User: How does a minibinder cover a site where greasy helix surfaces lie beside charged side chains and loops? The target is a helix-turn-helix transcriptional regulator from Acetobacteraceae, possibly just one domain of it.

Target: MKQKAAETFTLPRVTHPLLVRAMDSALVDPGHASLTQAWHQAGMSERSFRRHFLNETGMTWQAWITQARLFHAATLLAEGQRVTDVSAEVGYASLSAFAKAFTHLLGQSPVRFRKSQESK

Starting binder: MKTQREWLRIVLDILDKLAKNAKKDGDSEKYEKYKKIADKLNKNSDNFSSPAELILFFLKSLAQ

Predicted complex (target, then binder):
């Protein structure tokens, strides 16, 4: 007898406009996004921003920034940009640190991800 | 600023690349993971109230 699976799907909800704005900043320019800029722009203390961000998103601001940087990197690599240029663009000083983090999140190396299609 | 629909296309394209590479590697577990994330994004594309929610869902799903 098959056990009935619970298929409850809950989408994350982020409704605070200042948090949405801060998150969008990280998506557009993650190499220059910073916690200090985020809570300054939000008009909150750092402690208040961290609390609201965690409550609304379920992750820390630092985790969001890190993952947004890697997401942005994936978009640039998919466009064919060079791995070393992408690493620097998204704010990594070390190519090896970038490659480790990218592989951990995306499941494959940045070199492999960039080269997933043959050139014509 | 990109629209939510443009972000969705970008995310689905990334998932497609990840899935194709997982398939070439014979990694059925990763392949199914990426296909499942893409399926959920497609089925819920009208249920995100902002691009931030869509990207948050994508990143949290990848990190799992």
């Amino acid at each position: 007898m098959k056990q009935k699976a619970a298929e409850t799907f809950t989408l994350p909800r982020v409704t605070h406009p200042l948090l949405v704005r801060a998150m969008d900043s990280a998506l557009v320019d993650p190499g220059h996004a910073s916690l200090t800029q985020a809570w300054h722009q939000a008009g909150m203390s750092e402690r208040s921003f961290r609390r609201h961000f965690l409550n609304e998103t379920g992750m820390t601001w630092q985790a969001w920034i890190t993952q947004a940087r890697l997401f942005h990197a994936a978009t640039l690599l998919a466009e064919g940009q060079r791995v070393t240029d992408v690493s620097a663009e998204v704010g990594y000083a070390s190519l090896s640190a970038f490659a480790k983090a990218f592989t951990h999140l995306l499941g494959q190396s940045p070199v492999r991800f960039r080269k997933s299609q043959e050139s014509k | 600023m990109k629209t939510q629909r443009e972000w969705l296309r970008i995310v689905l394209d990334i998932l497609d690349k990840l899935a194709k590479n997982a398939k070439k590697d014979g990694d059925s577990e990763k392949y199914e993971k990426y296909k499942k994330i893409a399926d959920k994004l497609n089925k819920n594309s009208d249920n995100f109230s902002s691009p931030a929610e869509l990207i948050l869902f994508f990143l949290k799903s990848l990190a799992q």

Reply: It has to bury the greasy surface without stranding polar groups that give up water. All structures and binding outcomes here are computed, not measured.

User: Evaluate the effect of A52F/L56W/L62Y on the starting binder's affinity. In its third helix, Ala52 touches target Met23, Leu56 lies among target Pro12, Met23, Thr57, Met59 and Trp64, and Leu62 meets target Leu105.

Reply: Predicted affinity decreases sharply. No reliable complex emerges. Three larger rings may overcrowd this face, though none can be blamed individually.

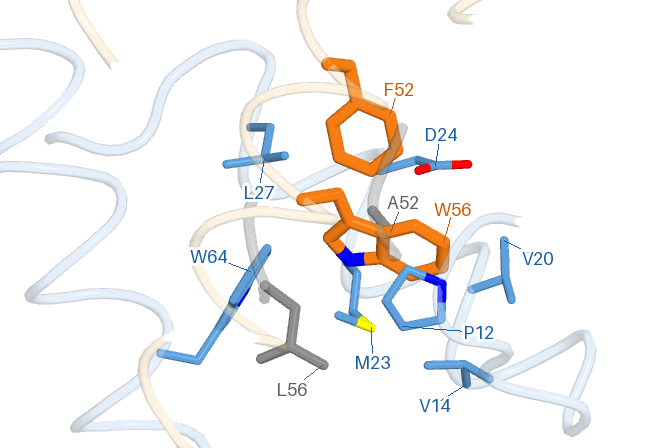
Close-up of L56W/A52F near target Met23 and Trp64, with old side chains gray, new ones orange and target residues blue. These views use one predicted model apiece and draw its polar contacts as dashes; only those that persist from model to model count as bonds in the text.

User: Would you expect L18F/Y34S to loosen the hold? First-helix Leu18 touches target Leu106, Gln108 and Phe113, while second-helix Tyr34 hydrogen-bonds to the target's Leu106 backbone.

Reply: Yes, the predicted hold loosens greatly. Phe18 meets target Leu106 and Gly107, Ser34 makes no lasting contact, and binder Ile10 and Val11 leave target Phe71. The bulkier ring may displace the first helix.

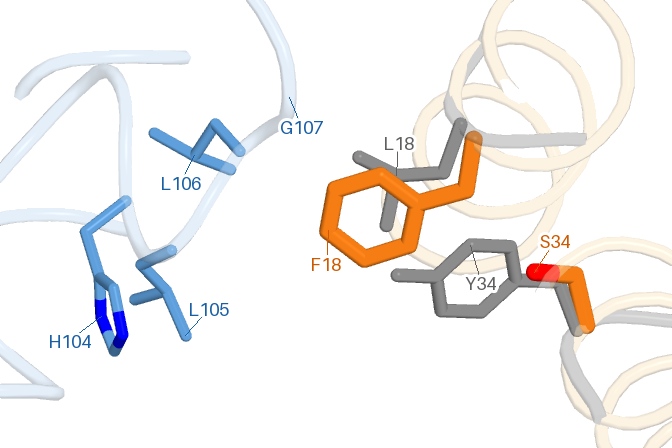
L18F/Y34S near target Leu106 and Gly107, with the old binder laid onto the new pose.

User: What's the likely effect of K17I/S50Y/I55V? Lys17 touches target Ala78 and Phe113 and hydrogen-bonds to target Ser116. Loop residue Ser50 has no steady partner, and Ile55 meets target Leu27, Trp64 and Phe71.

Reply: A predicted gain in binding, making this candidate the current lead. Ile17 keeps the nonpolar contacts without the hydrogen bond, Tyr50 reaches target Val20, and Val55 retains its partners. Extra hydrophobic burial plausibly helps, but the three substitutions share the credit.

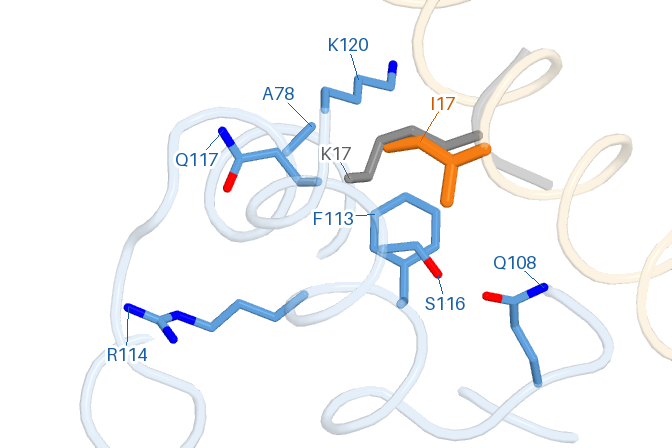
K17I beside target Ala78, Phe113 and Ser116.

User: Evaluate I14A/N21H on that lead. Ile14 rests against target Phe71, Ala74 and Phe113; Asn21 hydrogen-bonds to target Gln108 and Ser116, and has a backbone hydrogen bond with target Arg112.

Reply: Computed affinity falls steeply, with no dependable pose. Alanine probably leaves a hollow, and histidine may not reproduce the amide's hydrogen bonds.

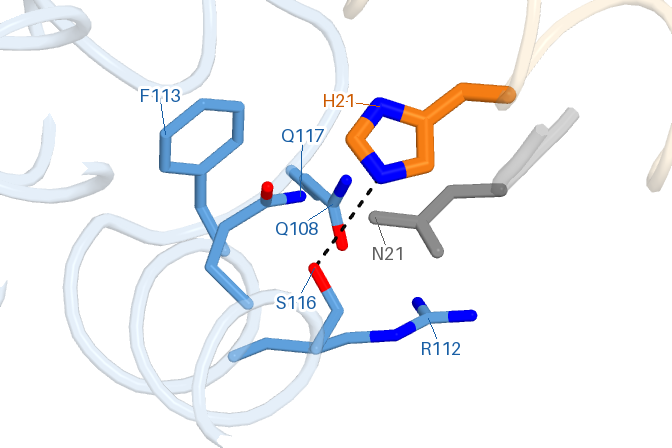
N21H near target Gln108, Arg112 and Ser116.

User: Would E53I/L59A/L62Q loosen the hold? Glu53 lies along target Pro12, Arg13 and Val14, bonding to the Val14 backbone. Leu59 touches target Trp64 and Gln67, and Leu62 target Leu105.

Reply: Yes, considerably, in the model. All three positions disengage and the binder shifts, taking its Trp7 off target Phe71. Losing polar and greasy attachments together probably unseats the third helix.

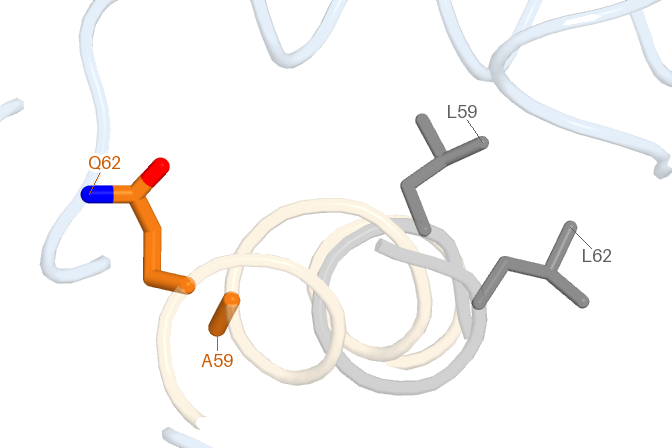
L59A/L62Q, with the old binder laid onto the new pose and no target residue near enough to draw.

User: What's the likely effect of L56R/L59F? Leu56 sits among target Pro12, Met23, Thr57, Met59 and Trp64, and Leu59 against target Trp64 and Gln67.

Reply: Binding is predicted to strengthen, so both carry forward into the current lead. Arg56 lies against target Leu11, Met23 and Trp64 and hydrogen-bonds to the target's Thr57 backbone. Phe59 reaches target Gln67, Phe71, Leu105 and Leu106. Binder Ser49 and Tyr50 gain hydrogen bonds, while Lys30 and Tyr34 lose theirs. Arginine seems to suit a greasy patch with a polar edge, and phenylalanine a broad hydrophobic surface, though their contributions aren't separated.

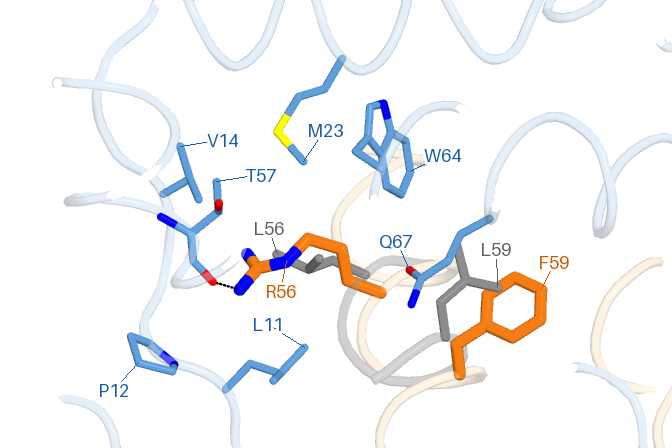
L56R/L59F near target Leu11, Thr57, Trp64 and Gln67.

User: Evaluate E6Q/E32K. Neither glutamate touches the target steadily.

Reply: Predicted affinity drops heavily, and no trustworthy complex forms. The contacts don't explain this.

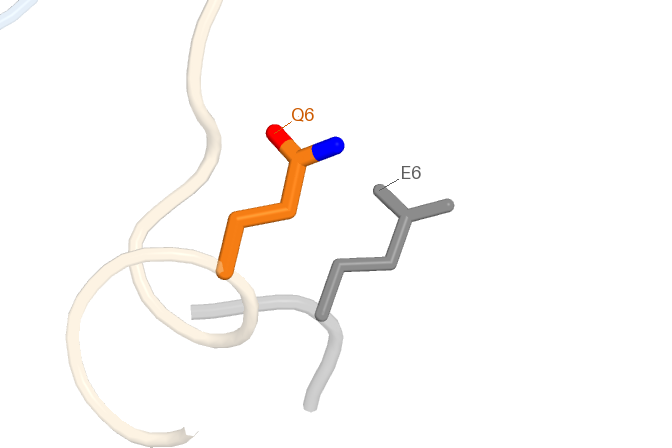
E6Q, with no target residue near enough to draw.

User: Would you expect F48Y/E53K/R56E to loosen the hold? Phe48 has no steady partner, Glu53 forms a salt bridge with target Arg13, and Arg56 bonds to the target's Thr57 backbone.

Reply: Yes, the modelled hold is far weaker. Tyr48 finds target Leu11, but Lys53 and Glu56 only graze the target. Lysine probably repels Arg13, and glutamate cannot donate arginine's hydrogen bond.

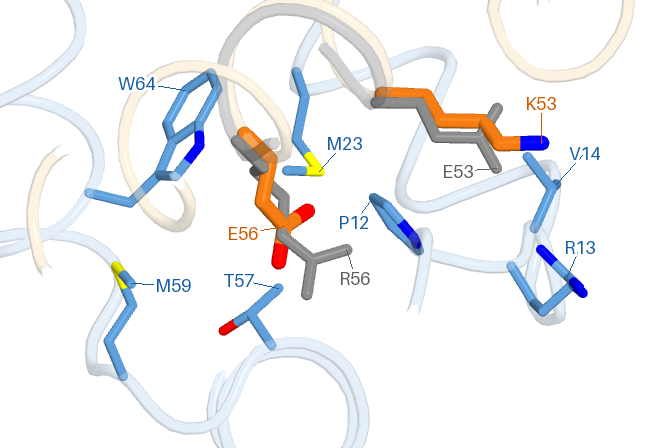
R56E/E53K near target Arg13, Thr57 and Trp64.

User: What's the likely effect of A52H/F58V? Ala52 touches target Met23 and Trp64, with a backbone hydrogen bond to target Asp24. Phe58 contacts target Phe71 and Leu106.

Reply: A loss in binding is expected. His52 keeps those contacts and adds target Val14, but binder Tyr50 loses its bond to that residue's backbone, and Val58 disengages. Histidine may crowd the loop, while valine seems too short.

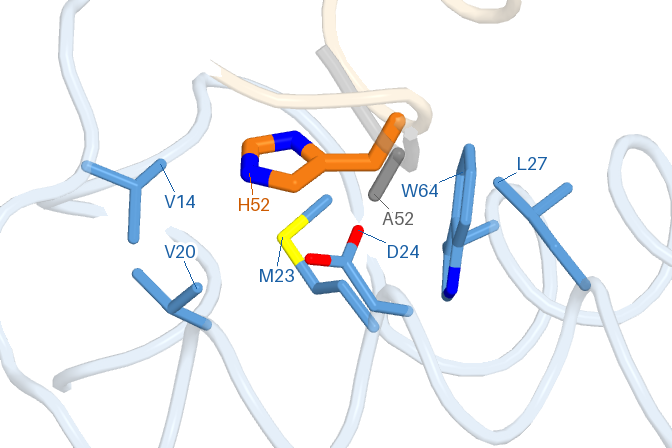
A52H among target Val14, Met23, Asp24 and Trp64.

User: Evaluate Y34R/A52H. Tyr34 now has no steady target contact, and Ala52 sits against target Met23 and Trp64.

Reply: Predicted affinity decreases sharply, with no credible pose. His52 allows a pose alongside Val58, so suspicion falls on Arg34 or the combination. Tyr34 might support the binder's own fold.

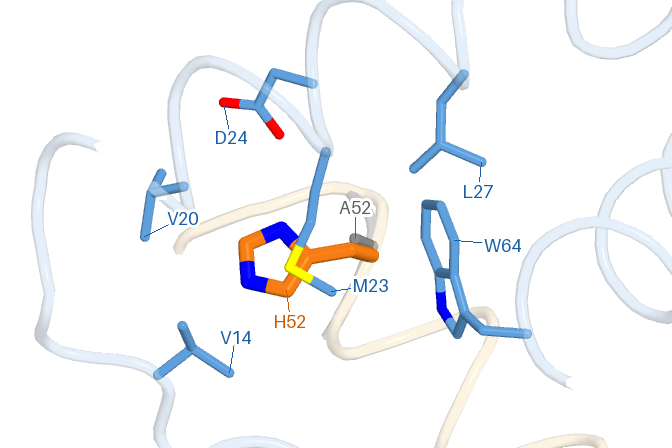
A52H near target Met23, Asp24 and Trp64.

User: Would D25Y/R56Q loosen the hold? Asp25 forms a salt bridge with target Arg112, and Arg56 spans target Leu11, Met23, Thr57 and Trp64.

Reply: Yes, greatly, by prediction. Tyr25 finds no partner, and binder Asn21 loses its bond to target Ser116. Gln56 hydrogen-bonds to target Thr57 and Trp64 but leaves Leu11 and Met23. Those bonds apparently cannot offset the lost charge pair and shorter reach.

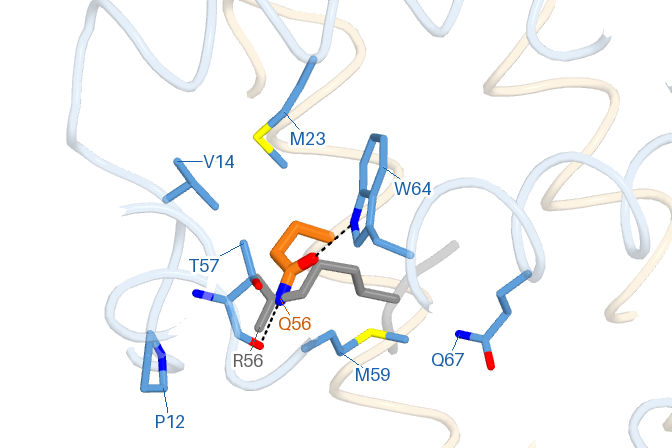
R56Q near target Val14, Thr57 and Trp64.

User: What's the likely effect of D25E/F57M/F58I? Asp25 pairs with target Arg112, Phe57 touches target Phe9, and Phe58 meets target Phe71 and Leu106.

Reply: A large predicted loss, with no reliable placement. Glutamate preserves the charge, so the missing rings are the more plausible cause, though its extra length could matter.

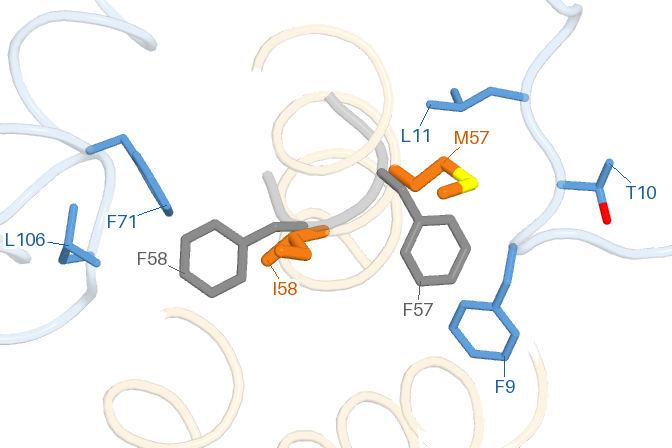
F57M/F58I laid onto the earlier design's pose, near target Phe9, Phe71 and Leu106.

User: Evaluate F57L/F58Y/F59M. These phenylalanines cover target Phe9, Gln67, Phe71, Leu105 and Leu106 between them.

Reply: Computed affinity falls far, and the pose is uncertain. Leucine and methionine lack a flat face, and tyrosine may push a hydroxyl into greasy surroundings.

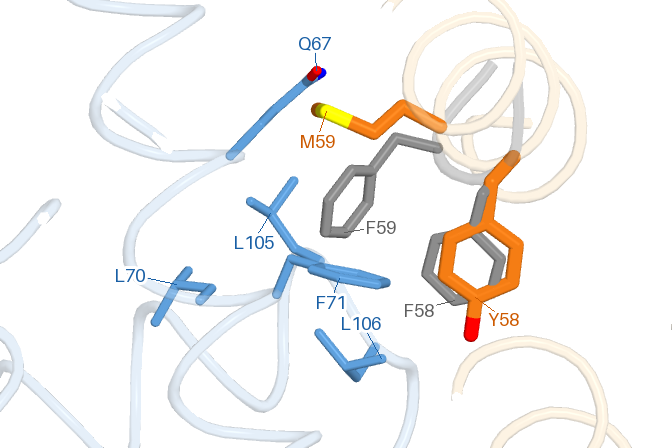
F59M/F58Y laid onto the earlier design's pose, near target Phe71, Leu105 and Leu106.

User: Would you expect N47L/V55F/F57G to loosen the hold? Asn47 has a backbone hydrogen bond with target Arg13, Val55 nestles against target Leu27, Trp64 and Phe71, and Phe57 touches target Phe9.

Reply: Yes, the predicted hold is much looser. The binder shifts, all three positions lose contact, and its Trp7 meets target Ala68 and His72. Phenylalanine probably overfills a space that accepts valine or isoleucine, and glycine may weaken the helix.

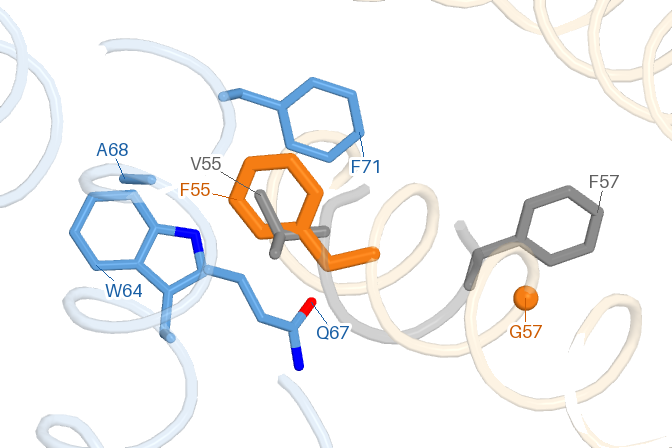
V55F/F57G near target Trp64 and Phe71, with the old binder laid onto the new pose.

User: What's the likely effect of D25I/N47T/F59L? Asp25 pairs with target Arg112, Asn47 bonds to target Arg13, and Phe59 touches target Gln67, Phe71, Leu105 and Leu106.

Reply: A severe loss is expected, without a dependable complex. Isoleucine cannot form the salt bridge. Leu59 is compatible with a pose in earlier designs, so it is unlikely to be the whole explanation.

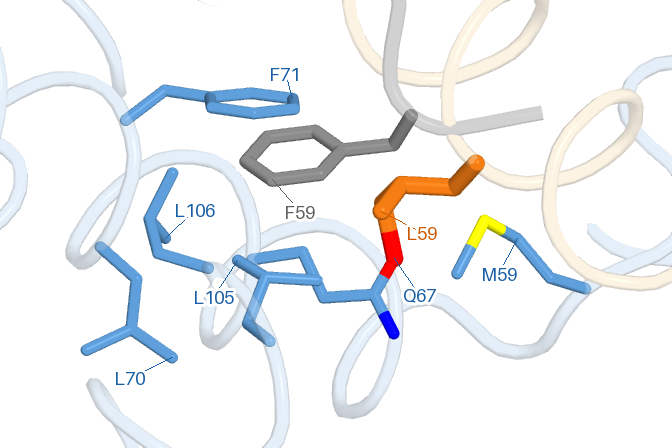
F59L near target Gln67, Phe71, Leu105 and Leu106.

User: Evaluate K24R/R56E. Lys24 brushes target Arg112, Ser116 and Ser119; Arg56 touches target Leu11, Met23 and Trp64 and bonds to the target's Thr57 backbone.

Reply: Predicted affinity decreases. Arg24 stays peripheral. Glu56 touches target Pro12, Thr57 and Met59 without the hydrogen bond, and binder Glu53 loses its salt bridge to target Arg13. Position 56 is the likelier cause, since a carboxylate poorly matches greasy side chains and a backbone carbonyl.

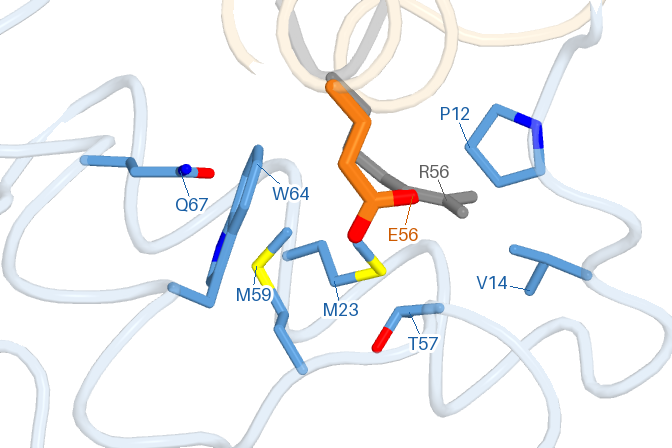
R56E near target Pro12, Thr57 and Met59.

User: Would W7F/K40L/S61E loosen the hold? Trp7 lies against target Leu27 and Phe71, Lys40 pairs with target Glu7 and touches target Phe9, and Ser61 has no steady partner.

Reply: Yes, drastically, in the model, leaving no convincing pose. The smaller ring or the lost salt bridge could be responsible.

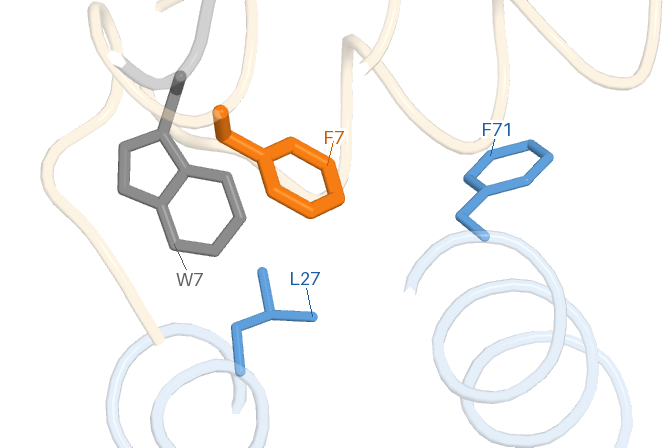
W7F beside target Leu27 and Phe71.

User: What's the likely effect of W7H/F59I? Trp7 touches target Leu27 and Phe71, and Phe59 target Gln67, Phe71, Leu105 and Leu106.

Reply: A major computed loss, with the binder's placement unresolved. Both substitutions shrink side chains that meet target Phe71, probably leaving it poorly covered.

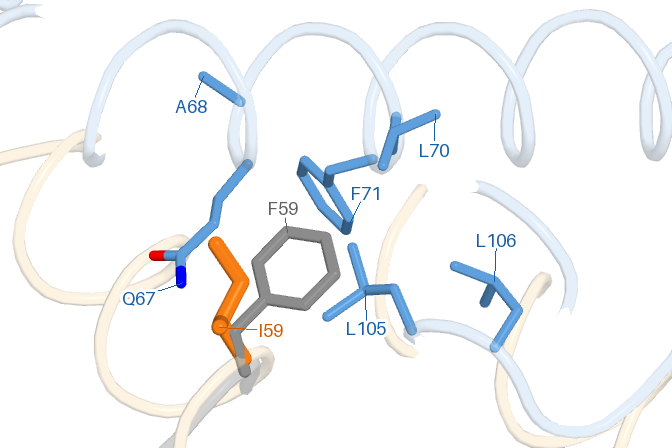
F59I near target Phe71, Leu105 and Leu106.

User: Evaluate K40L/S61E. Lys40 meets target Glu7 and Phe9, while Ser61 has no steady contact.

Reply: No discernible effect on predicted affinity, so the current lead stays. Leu40 only skims target Phe9, and Glu61 remains unengaged. The salt bridge to target Glu7 appears dispensable, which implicates W7F in the large loss when it joins this pair.

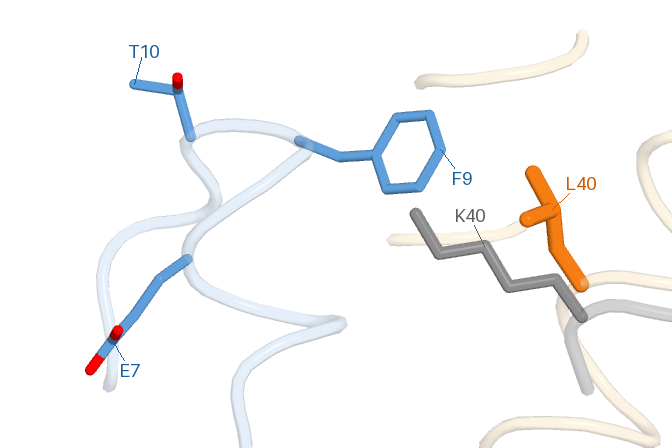
K40L near target Glu7 and Phe9.

User: Which design is best overall?

Reply: The one carrying K17I/S50Y/I55V and L56R/L59F, predicted to bind better than the start, with a confidently modelled interface.

Final binder: MKTQREWLRIVLDILDILAKNAKKDGDSEKYEKYKKIADKLNKNSDNFSYPAELVRFFFKSLAQ

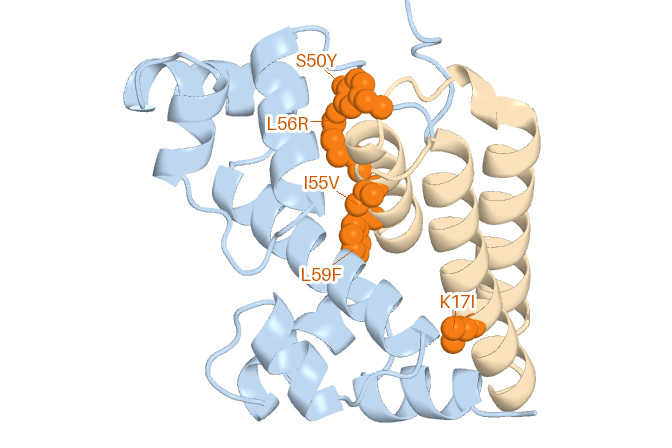
The whole final complex, with the target pale blue, the binder pale orange and side chains that differ from the start as orange spheres.

User: What does this target want from a binder?

Reply: The predictions favor a hydrophobic center around target Phe71, covered by binder Trp7, Ile10, Val11, Ile14, Val55, Phe58 and Phe59. Binder Ile17 and Leu18 extend it to target Phe113, and Phe57 meets target Phe9. Size seems to matter: large rings at binder positions 7, 58 and 59, a small residue at 52, and compact branched ones at 14 and 55.

Around the rim, they favor binder Asp25 and Glu53 opposite target Arg112 and Arg13, Asn21 hydrogen-bonding to target Gln108 and Ser116, Tyr50 against target Val20, and the long, hydrogen-donating Arg56 reaching the target's Thr57 backbone.

They disfavor aromatic bulk at binder positions 18, 52 and 55, shrinking the central rings, losing the acids at 25 and 53, and glutamate at 56. Binder positions 40 and 61 look tolerant. Because the substitutions come in groups, these preferences remain inferences, with Trp7 the best supported.